# Designing a minibinder for a Capnocytophaga DUF6922 protein

The target was a DUF6922 domain-containing protein from Capnocytophaga.

Target sequence: MLPELEKIKGVPPSAIILRELKKSAIELEQFLKDTALSLPSLDQITPKISNLLAQKFGTTPDYFLKLQEYYNKKSALDKLPKPKPDVSKISRILFWDTNFDQIDWIKSKKAVVRRVFERGSPQEKEVILTFYGKEEVIKLLNELHQKLTNENLKNLPEYSIPITFRSIQSVK

Starting binder: SPYSPRQLEWIREFEELFAEIMAFYSGIPSEPAARELQERFLRILRSGDREEFERFMRKLREALDADIAAAQ

Backbone model:
């Protein structure tokens, strides 16, 4: 009936409750009235509320309490400043085509490494090496070099030379 | 001239902004970065797409102005 907690860690408890109400064709307003709960309390699960929901949905008494604890942990982590390089040493013009202040430097690592090593200054390359680590950057550049060598040599524009190839040499 | 009056206006606008970019960064980040901007401008100039030109110029101006502000 309800998913295993491991599969839904970080999902708001309200989202799970609303999904189950929809499956059971129960109106939210009627559910809140019948349980004497408020809408905000569906994301502020107490032990007492967890027991009540467990009886309603046929779960262990702590199912919703644990879901709340996982959601709280994820919410706290999401509010922490995401790691970023020394952006004061990276020219915004290198990333003119995107929202610089919104770059997720961890999620976009591969794209960032490619852009900086294709078009960046030596100083910007050093900032990126410091942030991601030399071993990781070399790994990513080697992966990009293999793709560019196979595809771009066949279709290389007359006036272009693979910047990734030169970037790999500059790292070493 | 080989350019239309609109093309000449766009060339003047881009050259002025590009000169500001090159002056602020002292040719940094690199020749490939500068070339990418010039090649993108030439593509826009050939297409004649006014919306793309205005977006391109705005994004460059925003990036430059933000870096100038951060340097102060």
């Amino acid at each position: 009936m309800l998913p295993e907690l491991e599969k839904i860690k970080g999902v708001p408890p309200s989202a799970i409750i609303l999904r189950e109400l929809k499956k059971s064709a129960i109106e939210l307003e009627q559910f809140l009235k019948d349980t004497a709960l408020s809408l905000p309390s569906l994301d502020q699960i107490t032990p007492k509320i967890s027991n009540l929901l467990a009886q309603k949905f046929g779960t262990t008494p702590d199912y919703f309490l644990k879901l709340q604890e996982y959601y709280n942990k994820k919410s706290a982590l999401d509010k922490l400043p995401k790691p970023k390089p020394d952006v004061s040493k990276i020219s915004r013009i290198l990333f003119w085509d995107t929202n610089f202040d919104q770059i997720d430097w961890i999620k976009s690592k591969k794209a960032v490494v490619r852009r900086v090593f294709e078009r960046g200054s030596p100083q910007e390359k050093e900032v990126i090496l410091t942030f991601y680590g030399k071993e990781e950057v070399i790994k990513l550049l080697n992966e990009l070099h293999q793709k560019l060598t196979n595809e771009n040599l066949k279709n290389l524009p007359e006036y272009s030379i693979p910047i990734t190839f030169r970037s790999i040499q500059s790292v070493k | 001239s080989p350019y239309s009056p609109r093309q000449l206006e766009w060339i003047r606008e881009f050259e002025e902004l590009f000169a500001e970019i090159m002056a602020f960064y002292s040719g940094i980040p690199s020749e490939p970065a500068a070339r990418e901007l010039q090649e993108r401008f030439l593509r826009i100039l050939r297409s004649g797409d006014r919306e793309e030109f205005e977006r391109f110029m705005r994004k460059l101006r925003e990036a430059l102005d933000a870096d100038i502000a951060a340097a102060q």

All structures and outcomes below are computed predictions, plausible but untested by experiment.

## The face around target I93

The first mutant combined Y25L and D67L. Binder Y25 had rested against target S91 and I93, while D67 made a salt bridge to target R92 and a hydrogen bond to its backbone. Introducing these changes sharply lowered predicted affinity, so the starting design remained the incumbent, the best so far. No reliable binding arrangement emerged. Leucine can make neither of the aspartate's polar bonds, which may have contributed.

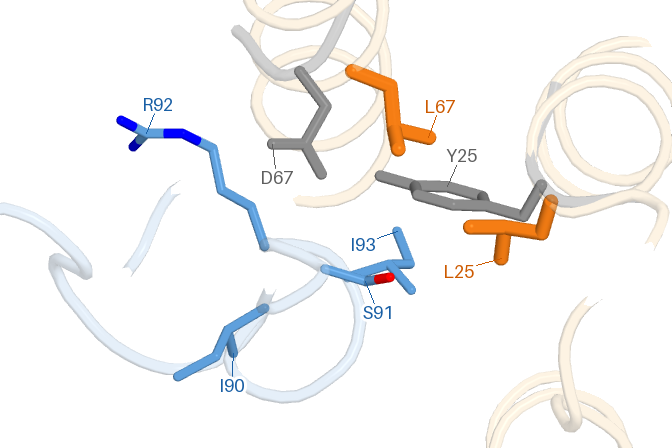
D67L and Y25L overlaid near target S91, R92 and I93, with old side chains gray, new ones orange and target residues blue. These views use one predicted model apiece and draw its polar contacts as dashes; a bond that most other predictions lack is treated as absent in the text.

Next came I21V, Y25Q and R40G. Binder I21 and Y25 had both touched target I93, and R40 lay against target W96. For this mutant, predicted association was strongly disfavored relative to the incumbent. The model could not place it with confidence, perhaps because all these side chains shrank at once.

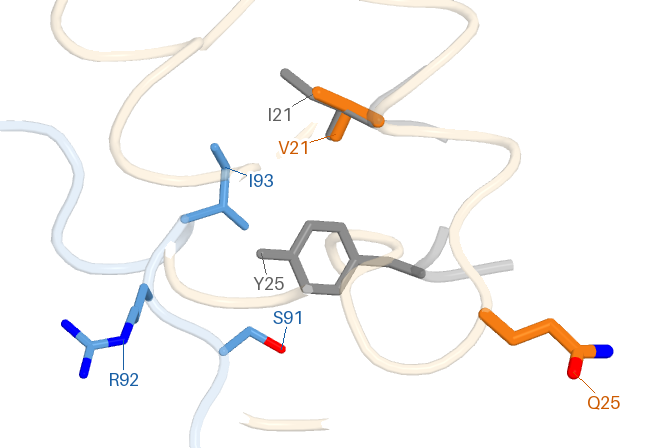
Y25Q and I21V overlaid near target S91, R92 and I93.

E15N and A33L altered a glutamate with no lasting target contact and an alanine beside target R119. Following these changes, the binder was predicted to bind more strongly, and it became the incumbent. Its pose shifted: L33 reached target I93 and L94 as well as R119, N15 met target I168, and binder E36 gained a salt bridge to target R115. Leucine plausibly filled hydrophobic space that alanine left open, although N15 may share the credit.

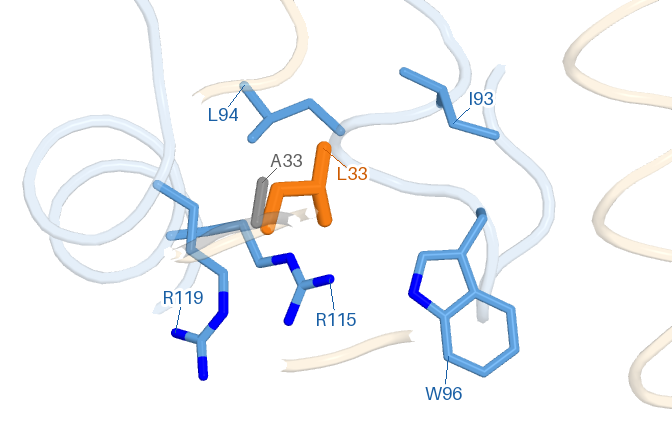
A33L overlaid among target I93, L94, W96, R115 and R119.

L33V shortened that leucine, while F56W enlarged a ring lying against target W96. Predicted binding strength was far lower than the incumbent's, and no dependable pose was found. Valine may have fallen short of the patch, or tryptophan may have crowded W96.

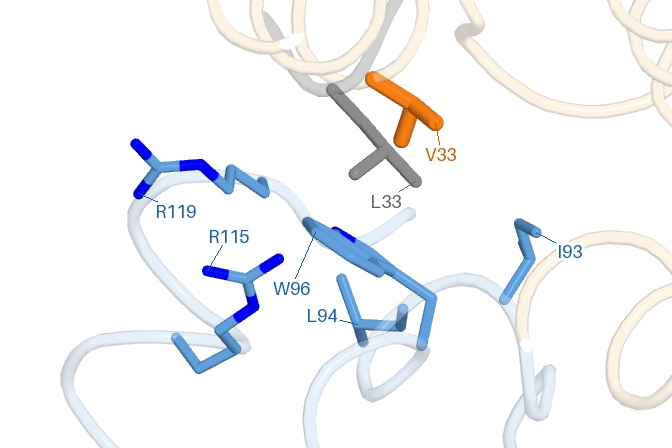
L33V overlaid among target I93, L94, W96, R115 and R119.

## Helix 1 and the edges of the site

M22R replaced a methionine with no steady target contact, and Y25E replaced the tyrosine against target S91 and I93. With both applied, binding was expected to strengthen, and this mutant became the incumbent. R22 only grazed target Q169, and E25 only grazed Q123. However, binder I28 now lay against target S91, and D67 hydrogen-bonded to that serine. Removing the ring may have made room, though earlier mutants with smaller residues at 25 fared poorly alongside other changes.

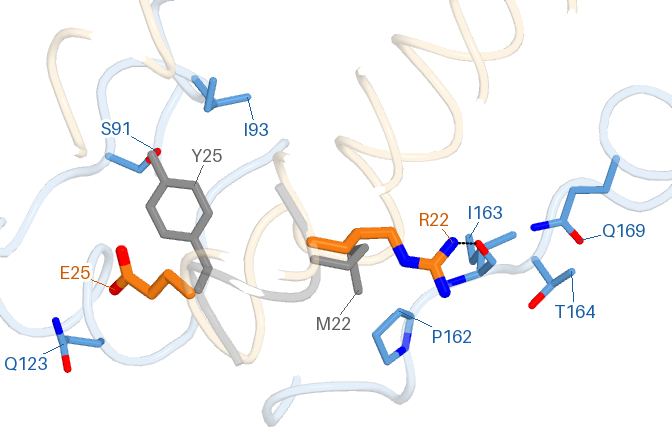
Y25E and M22R with target S91, I93, Q123 and Q169.

The next mutant carried I11V and A66L. Binder I11 had touched target I168 and V171, and A66 sat against target R92. Introducing the pair greatly reduced predicted affinity. V11 touched target I163 and I168, and L66 stayed on R92, but the pose moved and binder E36 lost its bridge to target R115. Extra bulk at 66 or less at 11 may have tilted the binder.

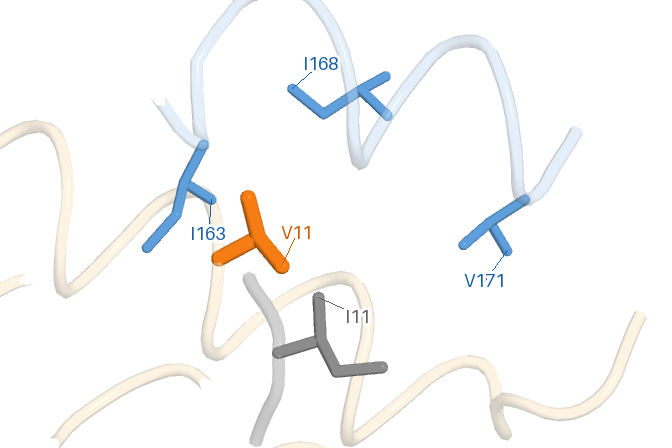
I11V with target I163, I168 and V171.

E25Y, S26G and P32G followed. Binder E25 had skimmed target Q123, S26 had no regular partner, and P32 rested on target R119. Modelled association was much less favorable than for the incumbent. Y25 returned to target S91 and I93, while G32 only brushed E118 and R119. In the shifted pose, binder I28 and D67 lost their new links to S91, L33 left R119, and E36 approached the like-charged target D97. The tyrosine may have competed for S91, and the glycines may have loosened the backbone.

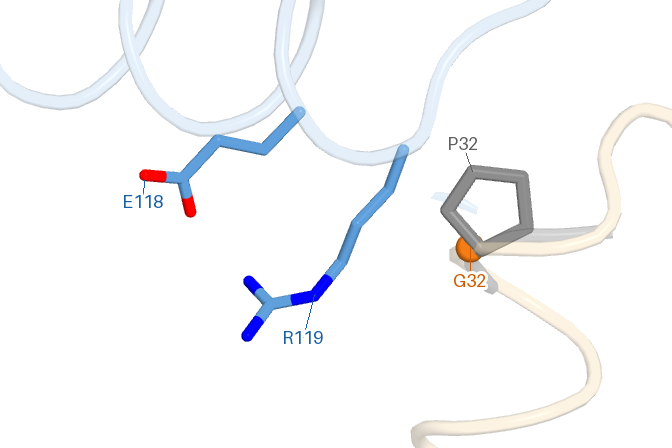
P32G overlaid beside target E118 and R119.

## Helix 2 and the loop before it

I11L, E31Q and L33V were tried together. Binder I11 had contacted target I168 and V171, E31 had no steady partner, and L33 lay against target I93, L94 and R119. Following these changes, the binder was predicted to bind far more weakly, and its placement was unresolved. Both L33V mutants had now done badly, which cast suspicion on the short, branched valine without isolating it.

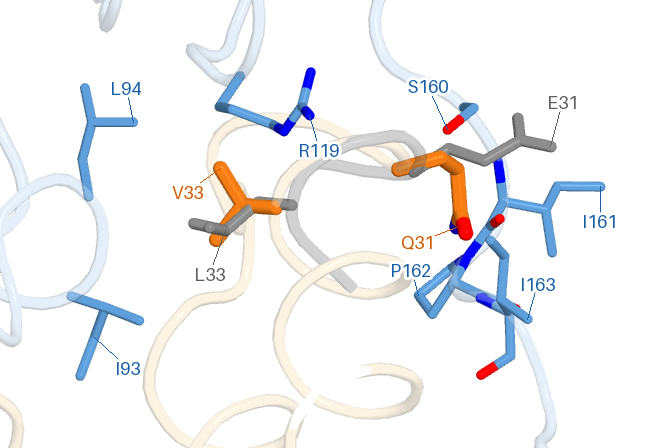
L33V and E31Q overlaid near target I93, L94, R119 and S160 to I163.

P32G was then paired with F41M, changing the proline on target R119 and a phenylalanine on target I168. Computed binding strength fell far below the incumbent's, with no trustworthy pose. Proline suits the first turn of a helix, whereas glycine adds flexibility and removes contact surface. That could explain both P32G mutants, though each carried other changes.

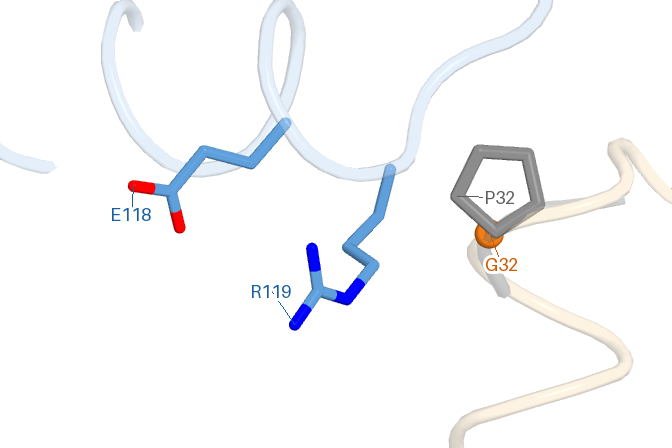
P32G overlaid next to target E118 and R119.

I21Y and L33M altered two binder residues touching target I93, with L33 also reaching L94 and R119. Once they were applied, binding was expected to weaken greatly. Y21 stayed on I93, but M33 kept only L94 and R119. The binder shifted, bringing its L37 onto I93 and breaking the bridge from its E36 to target R115. The larger tyrosine or the more flexible methionine probably disturbed the fit around I93.

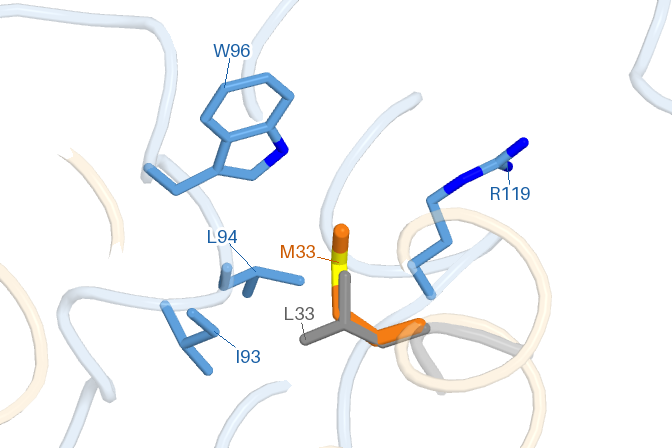
L33M overlaid among target I93, L94, W96 and R119.

The next changes were I28S, P29L and L42E. Binder I28 had lain against target S91, P29 had no lasting contact by this stage, and L42 touched target F165 and I168. Introducing them raised predicted affinity, making this mutant the incumbent. S28 lightly touched target S91, S121 and E124, L29 grazed I93, and E42 had no steady partner. As the pose adjusted, binder E25 gained a hydrogen bond to S91 and contact with I93. The reworked loop may have let E25 settle in, outweighing the lost hydrophobic contacts.

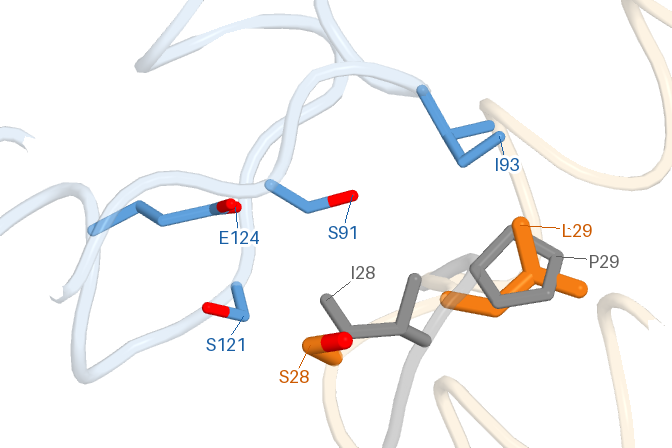
I28S and P29L with target S91, I93, S121 and E124.

## Around target W96 and R92

L37V, K59E and L64F came next. Binder L37 and K59 had flanked target W96, K59 also formed a salt bridge with target D97, and L64 grazed target I93. For this mutant, predicted association was heavily disfavored. V37 scarcely reached W96, E59 kept W96 but lost the bridge, and F64 still only grazed I93. The pose shifted, bringing binder A63 onto W96 and costing E25 its bond to target S91. Reversing the charge near D97 and thinning the cover over W96 were both likely costs.

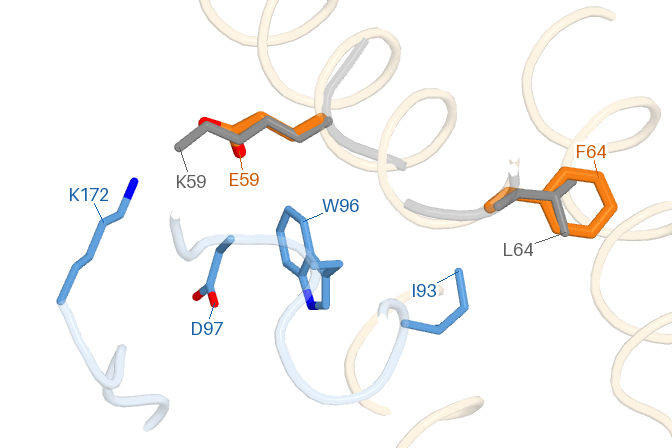
K59E and L64F overlaid near target I93, W96 and D97.

E36K and D67N changed two acidic residues. Binder E36 had hydrogen-bonded to target W96 and bridged to R115 and R119, while D67 hydrogen-bonded to target S91 and the R92 backbone. Following these changes, the binder was predicted to bind more weakly. N67 preserved those hydrogen bonds. K36 found a salt bridge to target E118, but gave up the glutamate's bonds and put positive charge beside R119, which binder P32 no longer touched. The charge reversal therefore seemed the likelier cause.

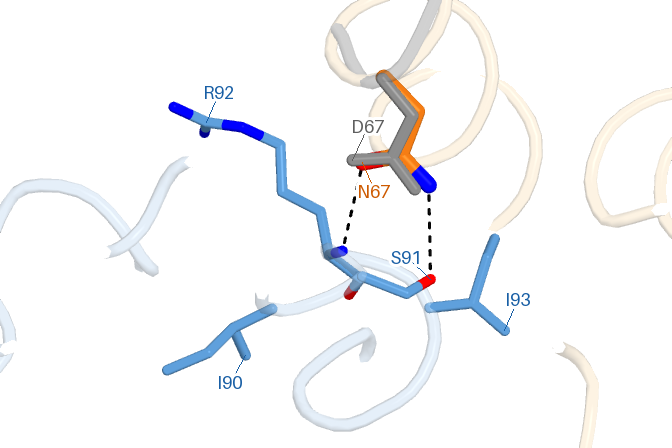
D67N with target I90, S91, R92 and I93.

L33I, L37M and L60Y replaced the leucine on target I93, L94 and R119 and two leucines on target W96. Predicted binding strength was far lower than the incumbent's, and no clear pose emerged. All the replacements were largely hydrophobic, suggesting that shape mattered here as well.

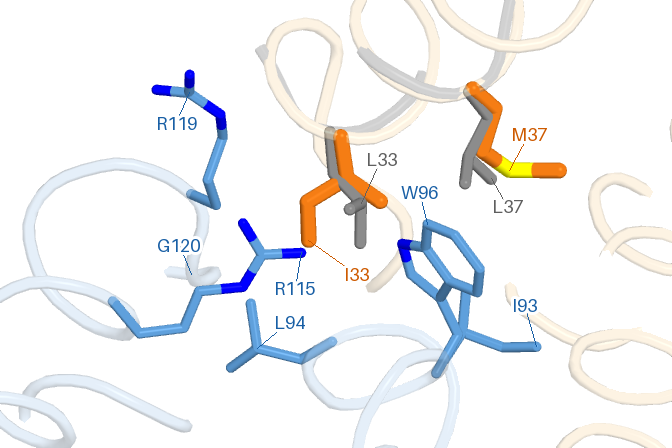
L33I and L37M overlaid near target I93, L94, W96, R115 and R119.

K59Y removed the lysine contacting target W96 and D97, and A70E replaced an alanine grazing target R92. With these applied, binding was expected to weaken markedly. Y59 lay against target F95 and W96 and hydrogen-bonded to the F95 backbone, while E70 touched target S88. Yet the D97 bridge was gone, binder L60 left W96, and A63 left target I93. Binder E36 moved against W96 and near the like-charged D97, losing its bridge to R115. The new contacts apparently could not repay those losses.

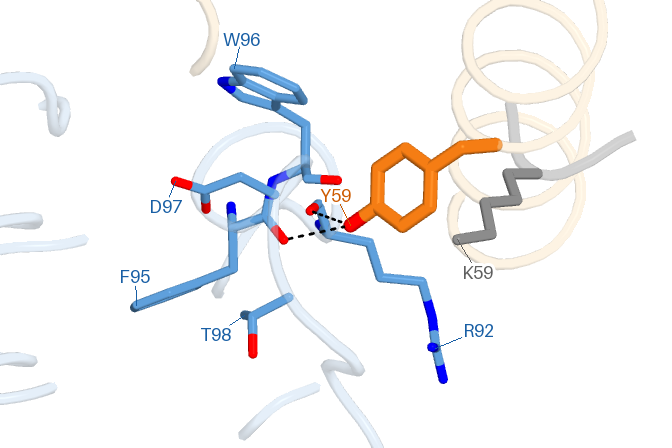
K59Y with target R92, F95, W96 and D97.

A63S and D67R altered the alanine against target R92 and I93 and the aspartate bonded to target S91 and the R92 backbone. Introducing them cut predicted affinity severely, and the model found no convincing placement. A long, positive side chain beside R92 probably caused repulsion, and serine may have been too polar against I93.

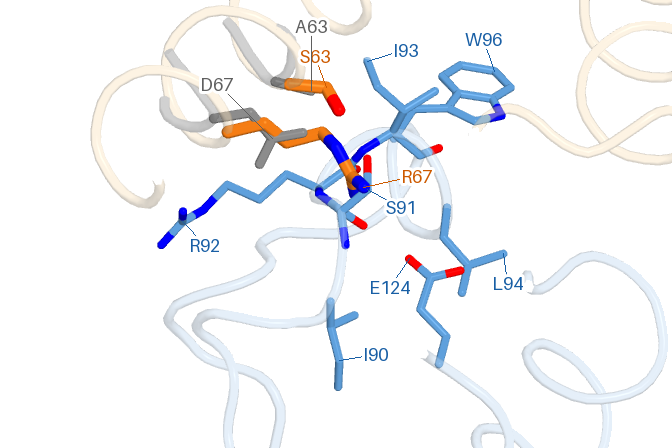
D67R and A63S overlaid near target S91, R92, I93 and W96.

## The side facing target R119

L33F, E36W and A63P struck the leucine on target I93, L94 and R119, the glutamate bonded to W96, R115 and R119, and the alanine on R92 and I93. Modelled association was strongly disfavored relative to the incumbent, and the pose was uncertain. The rings may have crowded the site, tryptophan could not form the salt bridges, and proline probably distorted helix 3.

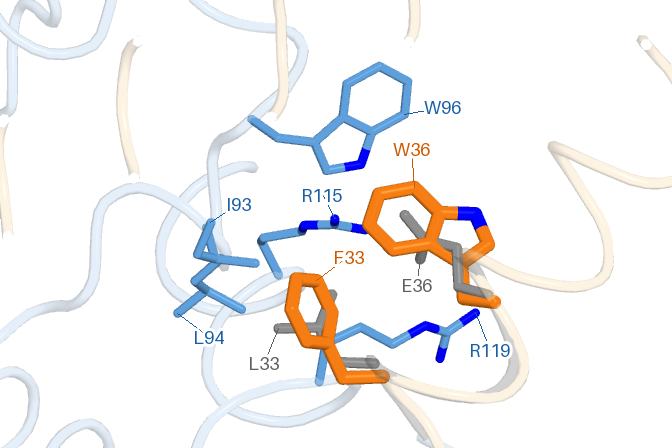
L33F and E36W overlaid among target I93, L94, W96, R115 and R119.

S28N and S30D changed two loop serines. Binder S28 had lightly touched target S91, S121 and E124, and S30 hydrogen-bonded to the backbone of target R119. Following these changes, the binder was predicted to bind much more weakly. N28 contacted S91 and E124 and hydrogen-bonded to S121, and binder D67 gained a salt bridge to target R92. D30 touched S121 but lacked the backbone bond. That loss may have mattered, although the contacts do not fully explain so large a drop.

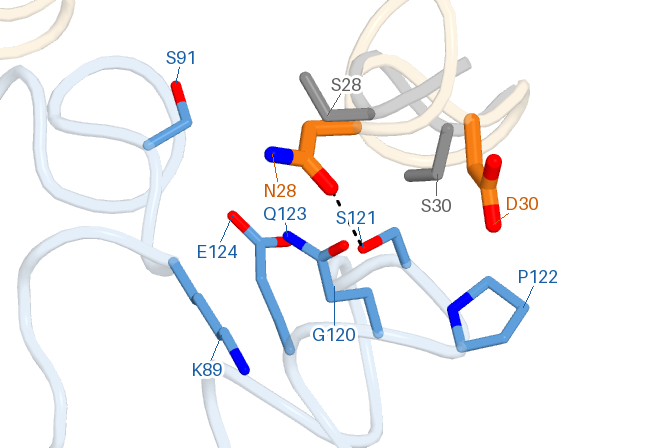
S28N and S30D with target S91, G120, S121 and E124.

## What the target wants

The best design carried E15N, M22R, Y25E, I28S, P29L, A33L and L42E. It was predicted to bind far better than the starting binder, with a confidently modelled interface.

Final binder: SPYSPRQLEWIREFNELFAEIRAFESGSLSEPLARELQERFERILRSGDREEFERFMRKLREALDADIAAAQ

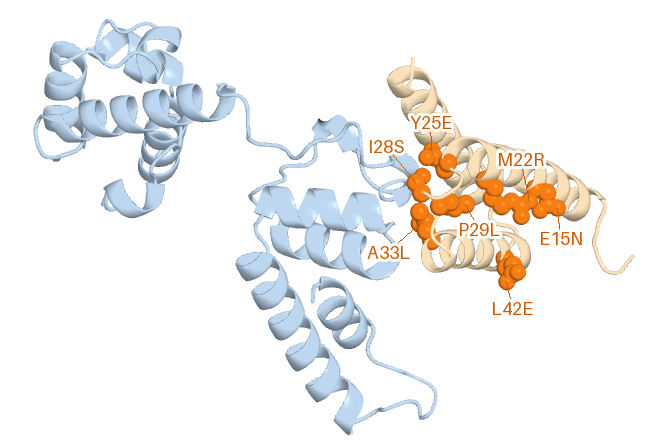
The final complex, with the target pale blue, the binder pale orange and side chains that differ from the start as orange spheres.

Because every mutant combined changes, preferences at single positions remain inferences. The predictions favor a closely fitted hydrophobic center: binder I21, L33 and a small A63 around target I93, and binder L37, F56 and L60 around target W96, joined by R40 and K59. At 33, leucine is favored, since mutants with valine, isoleucine, methionine or phenylalanine all fared much worse.

Around that center, they favor matched polar partners. These are an acidic E36 for target R115, R119 and W96, a basic K59 for target D97, and S30 for the R119 backbone. Binder E25 and D67 supply hydrogen bonds to target S91, with D67 also holding the R92 backbone. A rigid P32 against target R119 and a small A66 against R92 complete the site.

The predictions argue against reversing the charge at binder positions 36, 59 or 67, placing glycine at 32, or adding bulk to the center. They favor preserving this network over gaining new contacts at its expense.